Mutating an antibody Fv against a GIY-YIG domain protein

The target was a GIY-YIG domain-containing protein from Bacilli.

Target sequence: MIAMNPLIREKLLLLPELPGCYLMEDLSGNVISVGKAKRLKRRVHSYFTGMHHPKTAKLVSEISNFTFIVTSSNVDALILEMHLIKRYRPKFNRLLKDDISSHPD

Starting Fv, with each chain numbered sequentially: VH: EVQLVESGGGLVQPGGSLRLSCAASGFTFSIYKMNWVRQAPGKGLEWVSYINQGGSIIYYADSVKGRFTISRDNAKNSLYLQMNSLRAEDTAVYYCARDLFDLGVDGNDPGLAYWGQGTLVTVSS VL: DIVMTQSPLSLPVTPGEPASISCRSSQSFSKNGGEVSVDWYLQKPGQSPQLLIYLSLFRVSGVPDRFSGSGSGTDFTLKISRVEAEDVGVYYCMQSSLPLTFGQGTRLEIK

Here is the predicted structure of the unmutated complex.
């Protein structure tokens, strides 16, 4: 898990326990997933530890990089997430639409 | 404190070559995407080139494709622009700029948030 | 490439009055199907550009709240609710999908 590529390992150390958004990137640099978190560090680390539902495991297998953006509140994180999804149209936000939209934050 | 310092500008004849450097300090350079942007004297901003963290993804403006090469050395915290076959229209101040999307705990916003002071390239006979 | 067209190109303003700068993109969507968004920059005389607004709407930390961004589709606006002397300079919009493209700039001056 933690033995993934050096870029991800280094960036995981930088994550704060603050609200914000995260963007997962594939090897080609495409944004493949956007999410929001109340606690960025906890949420993003969870993608790289433990076992995952098969749909999430597929996403995790394609992650080569991530980016995060701290916001001042959970509400701002929700608003920012909406705009990032419109901007990038991430395939795993589309492919996981029913699971994501029915799962409350 | 984030600092970006460009160097290597100067006077060069048309058809000549020049290599620009950008020295980064005050942040973990290797985790940020980087750009070159130029501004001809008295003119607007023109994006030149982009490079991702590992150097595997590179883009160029059409006006410089085939003549300019962007590169980076993460061990030296440095960004480079090799400029060949220079033309008068390449005369500009050249800025390096850091992308916001890969900032760490500082909480900065996306976009080109940090810019160097620029280095002047003059292409003239 | 997505062409960004700014208007006006020159904007004389009386201090304390509002200002509005328009930016129009040649298309609503980038090649990857995402909606175009705009960043706004101010270049004060003799200085490097500074980022004011990203994703069309979001103010960078430390930027005064008299600056606001709006817009969607092809039409984007930067507003300054009350212009101050320190706001003088050239404003650029930039669409933020690769290849990045800037508008021509709007020179804001105090009259």
């Amino acid at each position: 898990m933690i033995a993934m590529n050096p870029l991800i390992r280094e960036k995981l150390l930088l994550l704060p326990e603050l609200p914000g958004c995260y963007l997962m990137e594939d090897l080609s640099g495409n944004v493949i997933s956007v999410g929001k978190a109340k606690r960025l560090k906890r949420r993003v680390h969870s993608y790289f530890t433990g076992m995952h539902h098969p749909k999430t495991a597929k996403l995790v297998s394609e992650i080569s990089n991530f980016t995060f953006i701290v916001t001042s509140s959970n509400v701002d994180a929700l608003i920012l997430e909406m705009h990032l999804i419109k901007r990038y149209r991430p395939k795993f936000n589309r492919l996981l639409k029913d699971d994501i939209s029915s799962h409350p934050d | 404190e984030v600092q970006l310092v460009e160097s290597g500008g100067g006077l060069v004849q048309p058809g000549g070559s020049l290599r620009l450097s950008c020295a980064a300090s005050g942040f973990t350079f290797s985790i940020y995407k980087m750009n070159w942007v130029r501004q001809a004297p008295g003119k607007g901003l023109e994006w030149v080139s982009y490079i991702n963290q590992g150097g595997s993804i590179i883009y160029y403006a059409d006006s410089v494709k085939g003549r300019f090469t962007i590169s980076r050395d993460n061990a030296k915290n440095s960004l480079y622009l090799q400029m060949n076959s220079l033309r008068a229209e390449d005369t500009a101040v050249y800025y390096c700029a850091r992308d916001l999307f890969d900032l760490g705990v500082d909480g900065n916003d996306p976009g080109l948030a940090y810019w160097g002071q620029g280095t002047l390239v003059t292409v003239s006979s | 490439d997505i062409v960004m067209t700014q208007s006006p190109l020159s904007l004389p303003v009386t201090p304390g009055e509002p200002a509005s700068i328009s930016c129009r993109s040649s298309q609503s969507f980038s090649k990857n199907g995402g909606e175009v968004s705009v960043d706004w920059y101010l270049q004060k005389p003799g200085q490097s550009p500074q980022l004011l607004i990203y994703l069309s709407l979001f103010r960078v930390s430390g930027v005064p709240d008299r600056f606001s961004g709006s817009g969607s589709g092809t039409d984007f606006t930067l507003k300054i609710s009350r212009v101050e002397a320190e706001d003088v300079g050239v404003y650029y919009c930039m669409q933020s999908s690769l290849p990045l493209t800037f508008g021509q700039g709007t020179r804001l001056e105090i009259k």

All structures and outcomes here were computed, and none was measured in an experiment.

1. Heavy Q53E/F101W. Gln53 in CDR-H2 grazed target Leu7 and Asn65, while Phe101 in CDR-H3 rested on target Ile69. Against the starting design, predicted binding was much weaker. No reliable pose emerged to distinguish the effect of the new charge from that of the larger ring. The starting design remained the current lead.

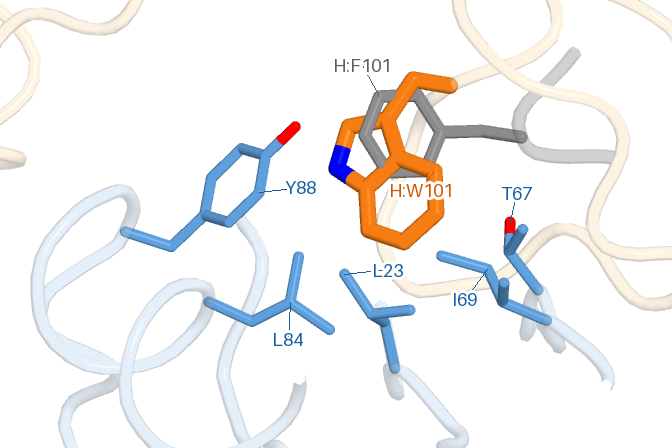
Heavy F101W overlaid on the starting pose, with the old side chain gray, the new one orange, and target residues including Thr67, Ile69 and Leu84 blue. Only one of the repeated predictions is pictured each time, with dashes for its possible hydrogen bonds; the text goes by what most predictions agree on, which may be fewer bonds.

2. Heavy I31F/Q53E. Ile31 in CDR-H1 lay against Leu7, Glu10 and Lys11 on a target helix, and Gln53 lightly touched target Leu7 and Asn65. The predicted binding verdict was favorable, and this mutant became the current lead. Phe31 kept the old contacts and reached target Leu14. Glu53 met target Leu7, formed a salt bridge with Lys11 and hydrogen-bonded to Asn65, although it sat near the like-charged Glu25. The pose shifted: heavy Phe101 moved from target Ile69 to Lys11 and Phe68, heavy Leu103 met target Leu14, and heavy Asp102 lost its salt bridge to target Lys11. Broader helix coverage and the new charge pairing may both have helped.

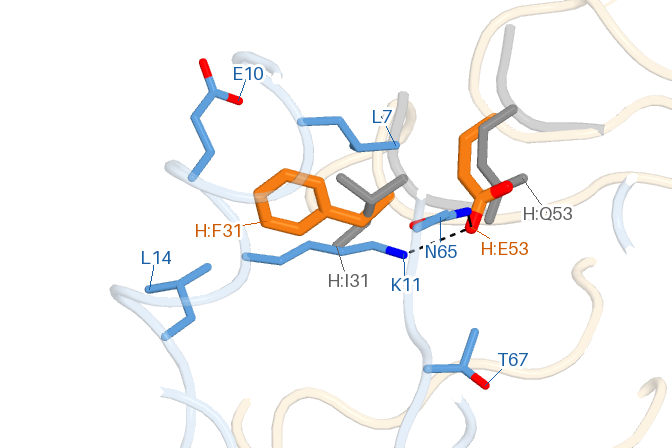
Heavy I31F/Q53E with target Leu7, Glu10, Lys11, Leu14 and Asn65.

3. Heavy F31L/light G34Y. Phe31 covered target Leu7, Glu10, Lys11 and Leu14, while Gly34 in CDR-L1 skimmed target Lys86, Arg87 and Arg89. The pair was worth a look because it left predicted binding about the same. Leu31 gave up target Leu7, whereas Tyr34 leaned on target Tyr88 and hydrogen-bonded to the backbone of target Val31. Light Glu35 also gained a salt bridge to target Lys86. Gains and losses may have cancelled, and neither mutation was kept.

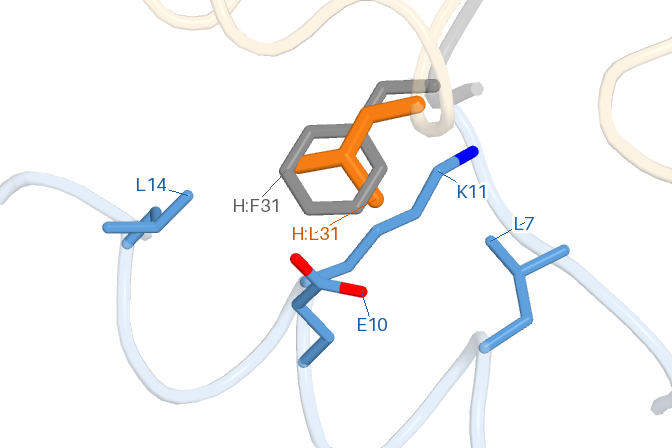
Heavy F31L with target Leu7, Glu10, Lys11 and Leu14.

4. Light N32S/L55N. Asn32 in CDR-L1 had no persistent target contact, while Leu55 in CDR-L2 sat against target Leu84 and Arg87. For modelled binding, the result was a large loss relative to the current lead, which stayed in place. The pose was uncertain, but a polar amide plausibly made a poor substitute for leucine against this helix.

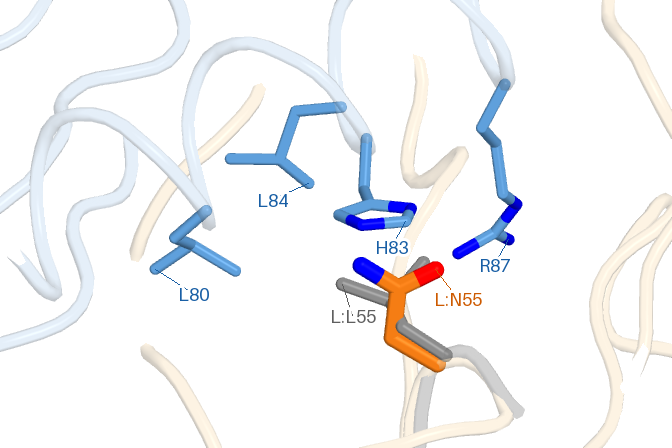
Light L55N overlaid on the current lead's pose, with target Leu80, His83, Leu84 and Arg87.

5. Light G33A/Y54Q. Gly33 in CDR-L1 just reached target Arg89, and framework Tyr54 brushed target Ile69 and Leu80. The mutant was expected to bind far less avidly than the current lead and was dropped. It had no dependable pose, and the faint original contacts did not explain the loss. Either residue may have helped shape the neighboring loops.

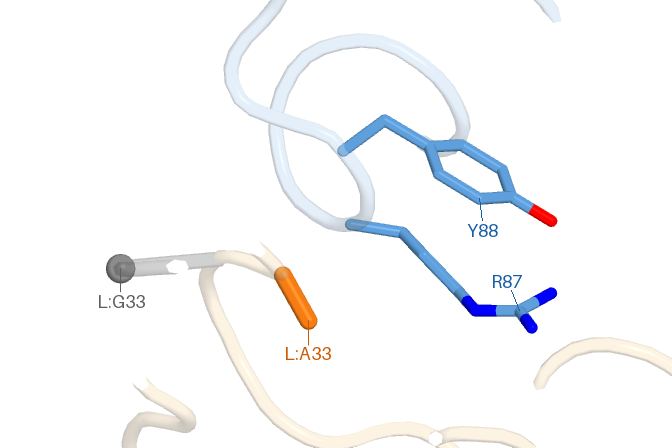
Light G33A overlaid on the current lead's pose, with target Arg87 and Tyr88.

6. Light G33A/L55D. Gly33 grazed target Arg89, and Leu55 pressed against target Leu84 and Arg87. Versus the current lead, computed binding was much weaker, with no trustworthy pose, and the pair was discarded. Aspartate could in principle have paired with target Arg87, but placing a charge beside Leu84 was probably costly. The alanine could also have contributed.

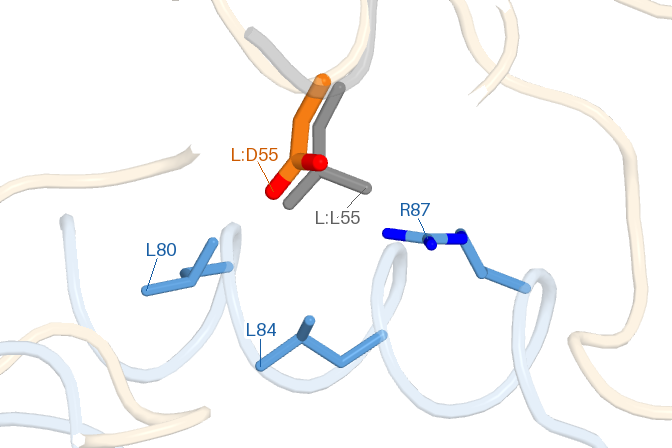
Light L55D overlaid on the current lead's pose, with target Leu80, Leu84 and Arg87.

7. Heavy F31G/light S96N. Phe31 spanned the target helix from Leu7 to Leu14, while Ser96 in CDR-L3 hydrogen-bonded to target Arg87 through backbone and side chain. The verdict on predicted binding was strongly unfavorable, so the current lead stood. Asn96 preserved those bonds, but Gly31 only skimmed target Lys11 and Leu14. Heavy Phe101 and Pro110 lost their packing against target Lys11 and Ile69, respectively, although heavy Ser30 gained a hydrogen bond to target Glu10. Losing the large hydrophobic side chain seemed the likelier cause.

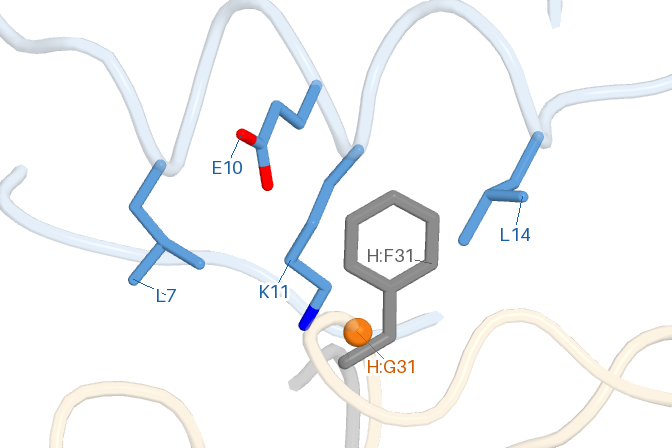
Heavy F31G with target Leu7, Glu10, Lys11 and Leu14.

8. Light G33M/E35Q. In CDR-L1, Gly33 brushed target Arg89, and Glu35 lay against target Lys86, sharing a backbone hydrogen bond with it. This pair merited a look because it sharply impaired predicted binding. It gave no reliable pose and was not kept. Replacing glycine may have strained the loop, and glutamine removed a negative charge beside a basic stretch of the target.

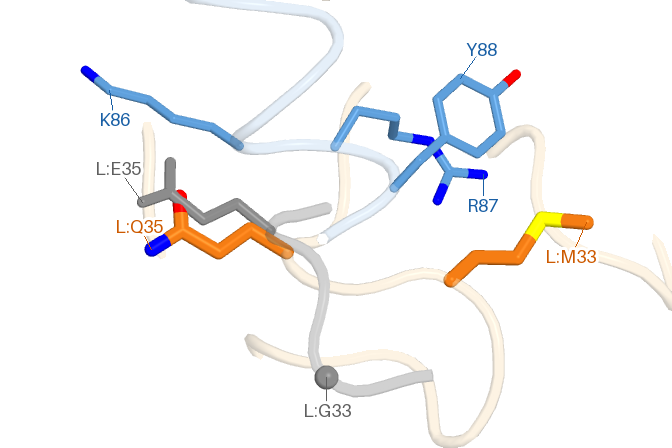
Light G33M/E35Q with target Lys86, Arg87 and Tyr88.

9. Heavy F31Y/light G33L. Phe31 contacted target Leu7, Glu10, Lys11 and Leu14, while Gly33 scarcely reached target Arg89. When binding was modelled, the result was a large loss relative to the current lead, and both mutations were dropped. With the pose unresolved, the added hydroxyl could not be ruled out as a cause. However, alanine, methionine and leucine at light position 33 had all accompanied large losses, suggesting a need for glycine's small size or backbone freedom.

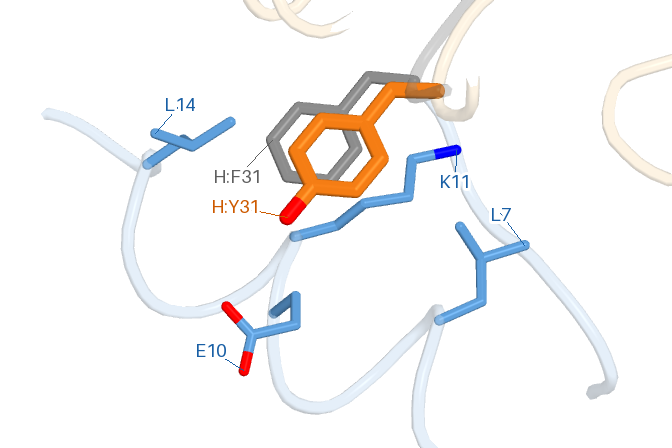
Heavy F31Y with target Leu7, Glu10, Lys11 and Leu14.

10. Heavy K33M/I57L. Lys33 in CDR-H1 formed a salt bridge with target Glu25, and Ile57 in CDR-H2 rested on target Ser28. The mutant was predicted to bind much less avidly than the current lead and was set aside. Its pose was uncertain. Methionine could not preserve the salt bridge, a likely cost, although the altered branching at heavy position 57 may also have mattered.

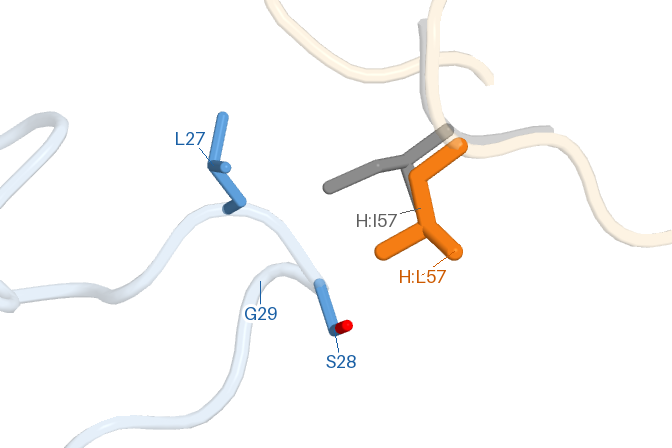
Heavy I57L overlaid on the current lead's pose, with target Leu27, Ser28 and Gly29.

11. Heavy L100F/L103G. In CDR-H3, Leu100 lightly touched target Thr67 and Ile69, while Leu103 nestled against target Leu14 and Phe68. Compared with the current lead, predicted binding was far weaker, and neither mutation was retained. No dependable pose emerged. Phenylalanine may have crowded the target strand, or glycine may have removed useful packing and loosened the loop.

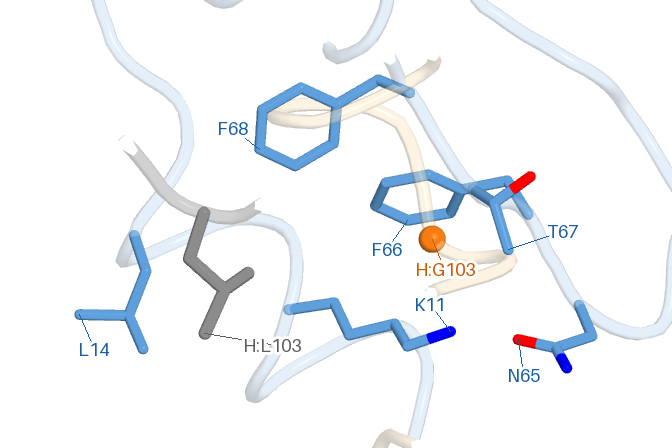
Heavy L103G overlaid on the current lead's pose, with target Lys11, Leu14, Thr67 and Phe68.

12. Heavy G104I/light G34Q. Gly104 in CDR-H3 grazed target Phe68, and Gly34 skimmed target Lys86, Arg87 and Arg89. The computed binding verdict was strongly unfavorable, leaving the current lead unchanged. There was no reliable pose to inspect. Since light position 34 had accommodated tyrosine, a branched residue at heavy position 104 seemed the likelier steric problem, though glutamine was not cleared.

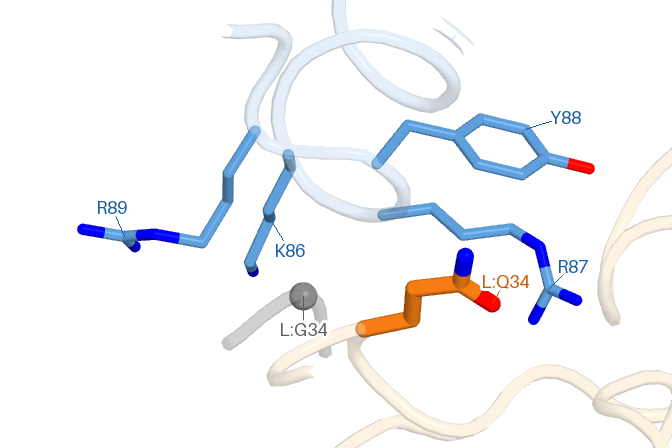
Light G34Q with target Lys86, Arg87, Tyr88 and Arg89.

13. Heavy D102N/light S96D. Asp102 in CDR-H3 lay against target Phe68 and Val70 and hydrogen-bonded to their backbones, while Ser96 hydrogen-bonded to target Arg87. The pair deserved a look because it greatly improved predicted binding, and it became the current lead. Asp96 kept the backbone bond to target Arg87, packed against it and formed a salt bridge with it. Asn102 retained only its backbone bond to target Phe68, and heavy Leu103 lost its packing with target Leu14. The salt bridge was a plausible source of the gain, but removing a charge beside the target strand could also have helped.

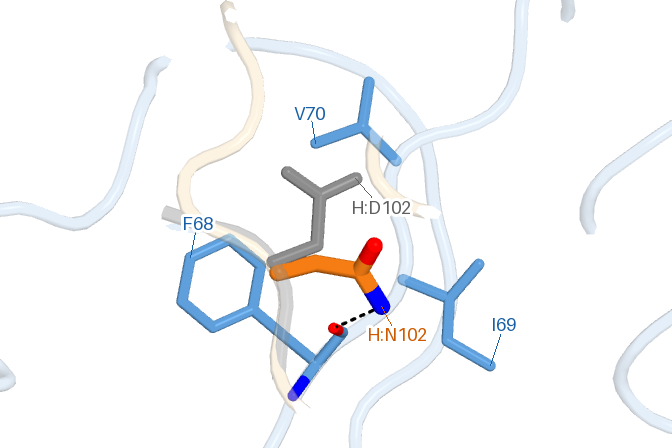
Heavy D102N with target Phe68, Ile69 and Val70.

14. Light G34Q/E35R. Gly34 brushed target Lys86, Arg87 and Arg89, while Glu35 held target Lys86 through packing and a backbone hydrogen bond. For predicted binding, the result was a large loss relative to the current lead, and the mutant was dropped. Gln34 hydrogen-bonded to target Arg87 and touched Tyr88. Arg35 lay against target Lys86 and Arg87, its backbone bond moving to the latter. Light Ser37 gained a hydrogen bond to target Arg87, while light Asp96 lost its packing there. These contacts did not explain the loss, which may have reflected a positive charge facing a basic patch.

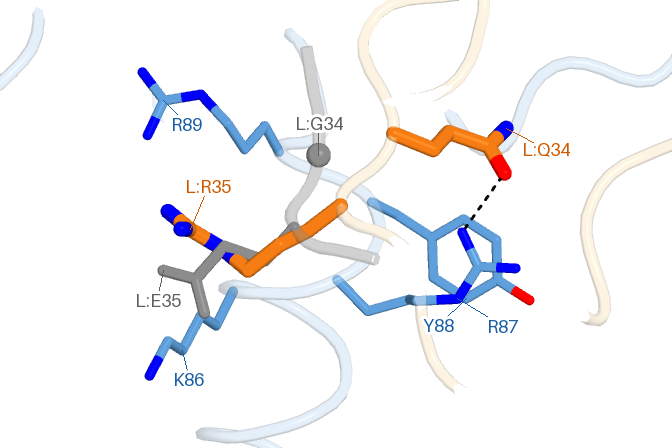
Light G34Q/E35R with target Lys86, Arg87, Tyr88 and Arg89.

15. Heavy F101W/light E35R. Phe101 now rested on target Thr67, and Glu35 still engaged target Lys86. The mutant was expected to bind far less avidly than the current lead and was not kept. Its pose was unresolved. Both mutations had appeared in earlier losses, so excess bulk and charge repulsion each remained plausible.

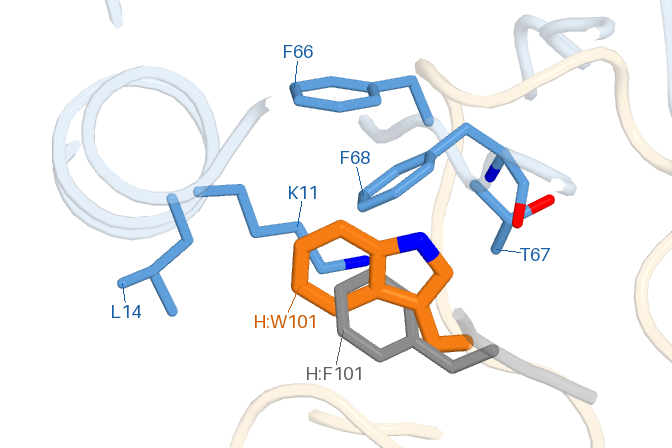
Heavy F101W overlaid on the current lead's pose, with target Lys11, Leu14, Thr67 and Phe68.

The best design overall was mutant 13, which carried heavy I31F/Q53E/D102N and light S96D. It was predicted to bind far better than the starting Fv, with a confidently modelled interface.

Final sequence: VH: EVQLVESGGGLVQPGGSLRLSCAASGFTFSFYKMNWVRQAPGKGLEWVSYINEGGSIIYYADSVKGRFTISRDNAKNSLYLQMNSLRAEDTAVYYCARDLFNLGVDGNDPGLAYWGQGTLVTVSS VL: DIVMTQSPLSLPVTPGEPASISCRSSQSFSKNGGEVSVDWYLQKPGQSPQLLIYLSLFRVSGVPDRFSGSGSGTDFTLKISRVEAEDVGVYYCMQDSLPLTFGQGTRLEIK

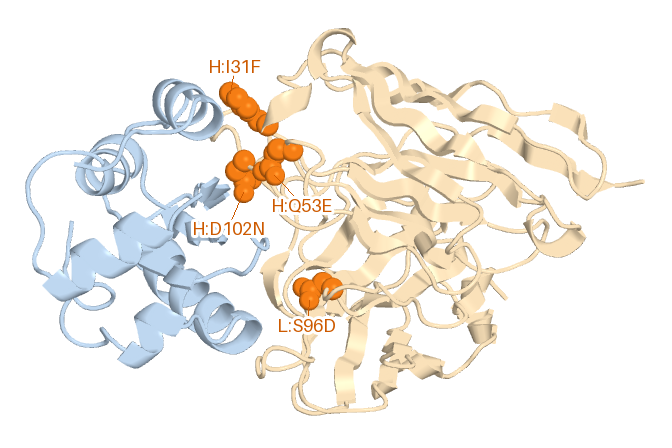
The final complex, with the target pale blue, the binder pale orange and side chains that differ from the start shown as orange spheres.

On the heavy chain, the predictions favored a large hydrophobic residue at position 31 against the target helix from Leu7 to Leu14, glutamate at 53 for target Lys11, and lysine at 33 for target Glu25, with Ile57 beside target Ser28. Along the target strand, they favored heavy Phe101 on Thr67, with heavy Asn102 and Asn108 bonding to the backbones of Phe68 and Val70. On the light chain, they favored hydrophobic Leu55, Leu57 and Phe58 over target Ile79, Leu80, His83 and Leu84, and acidic residues at 35 and 96 facing target Lys86 and Arg87.

The predictions argued against tryptophan at heavy 101, glycine at heavy 31 or 103, polar residues at light 55, losing the charge at heavy 33 or light 35, and replacing light Gly33 or heavy Gly104. Because every mutant carried a pair of mutations, each single-position preference remained an inference.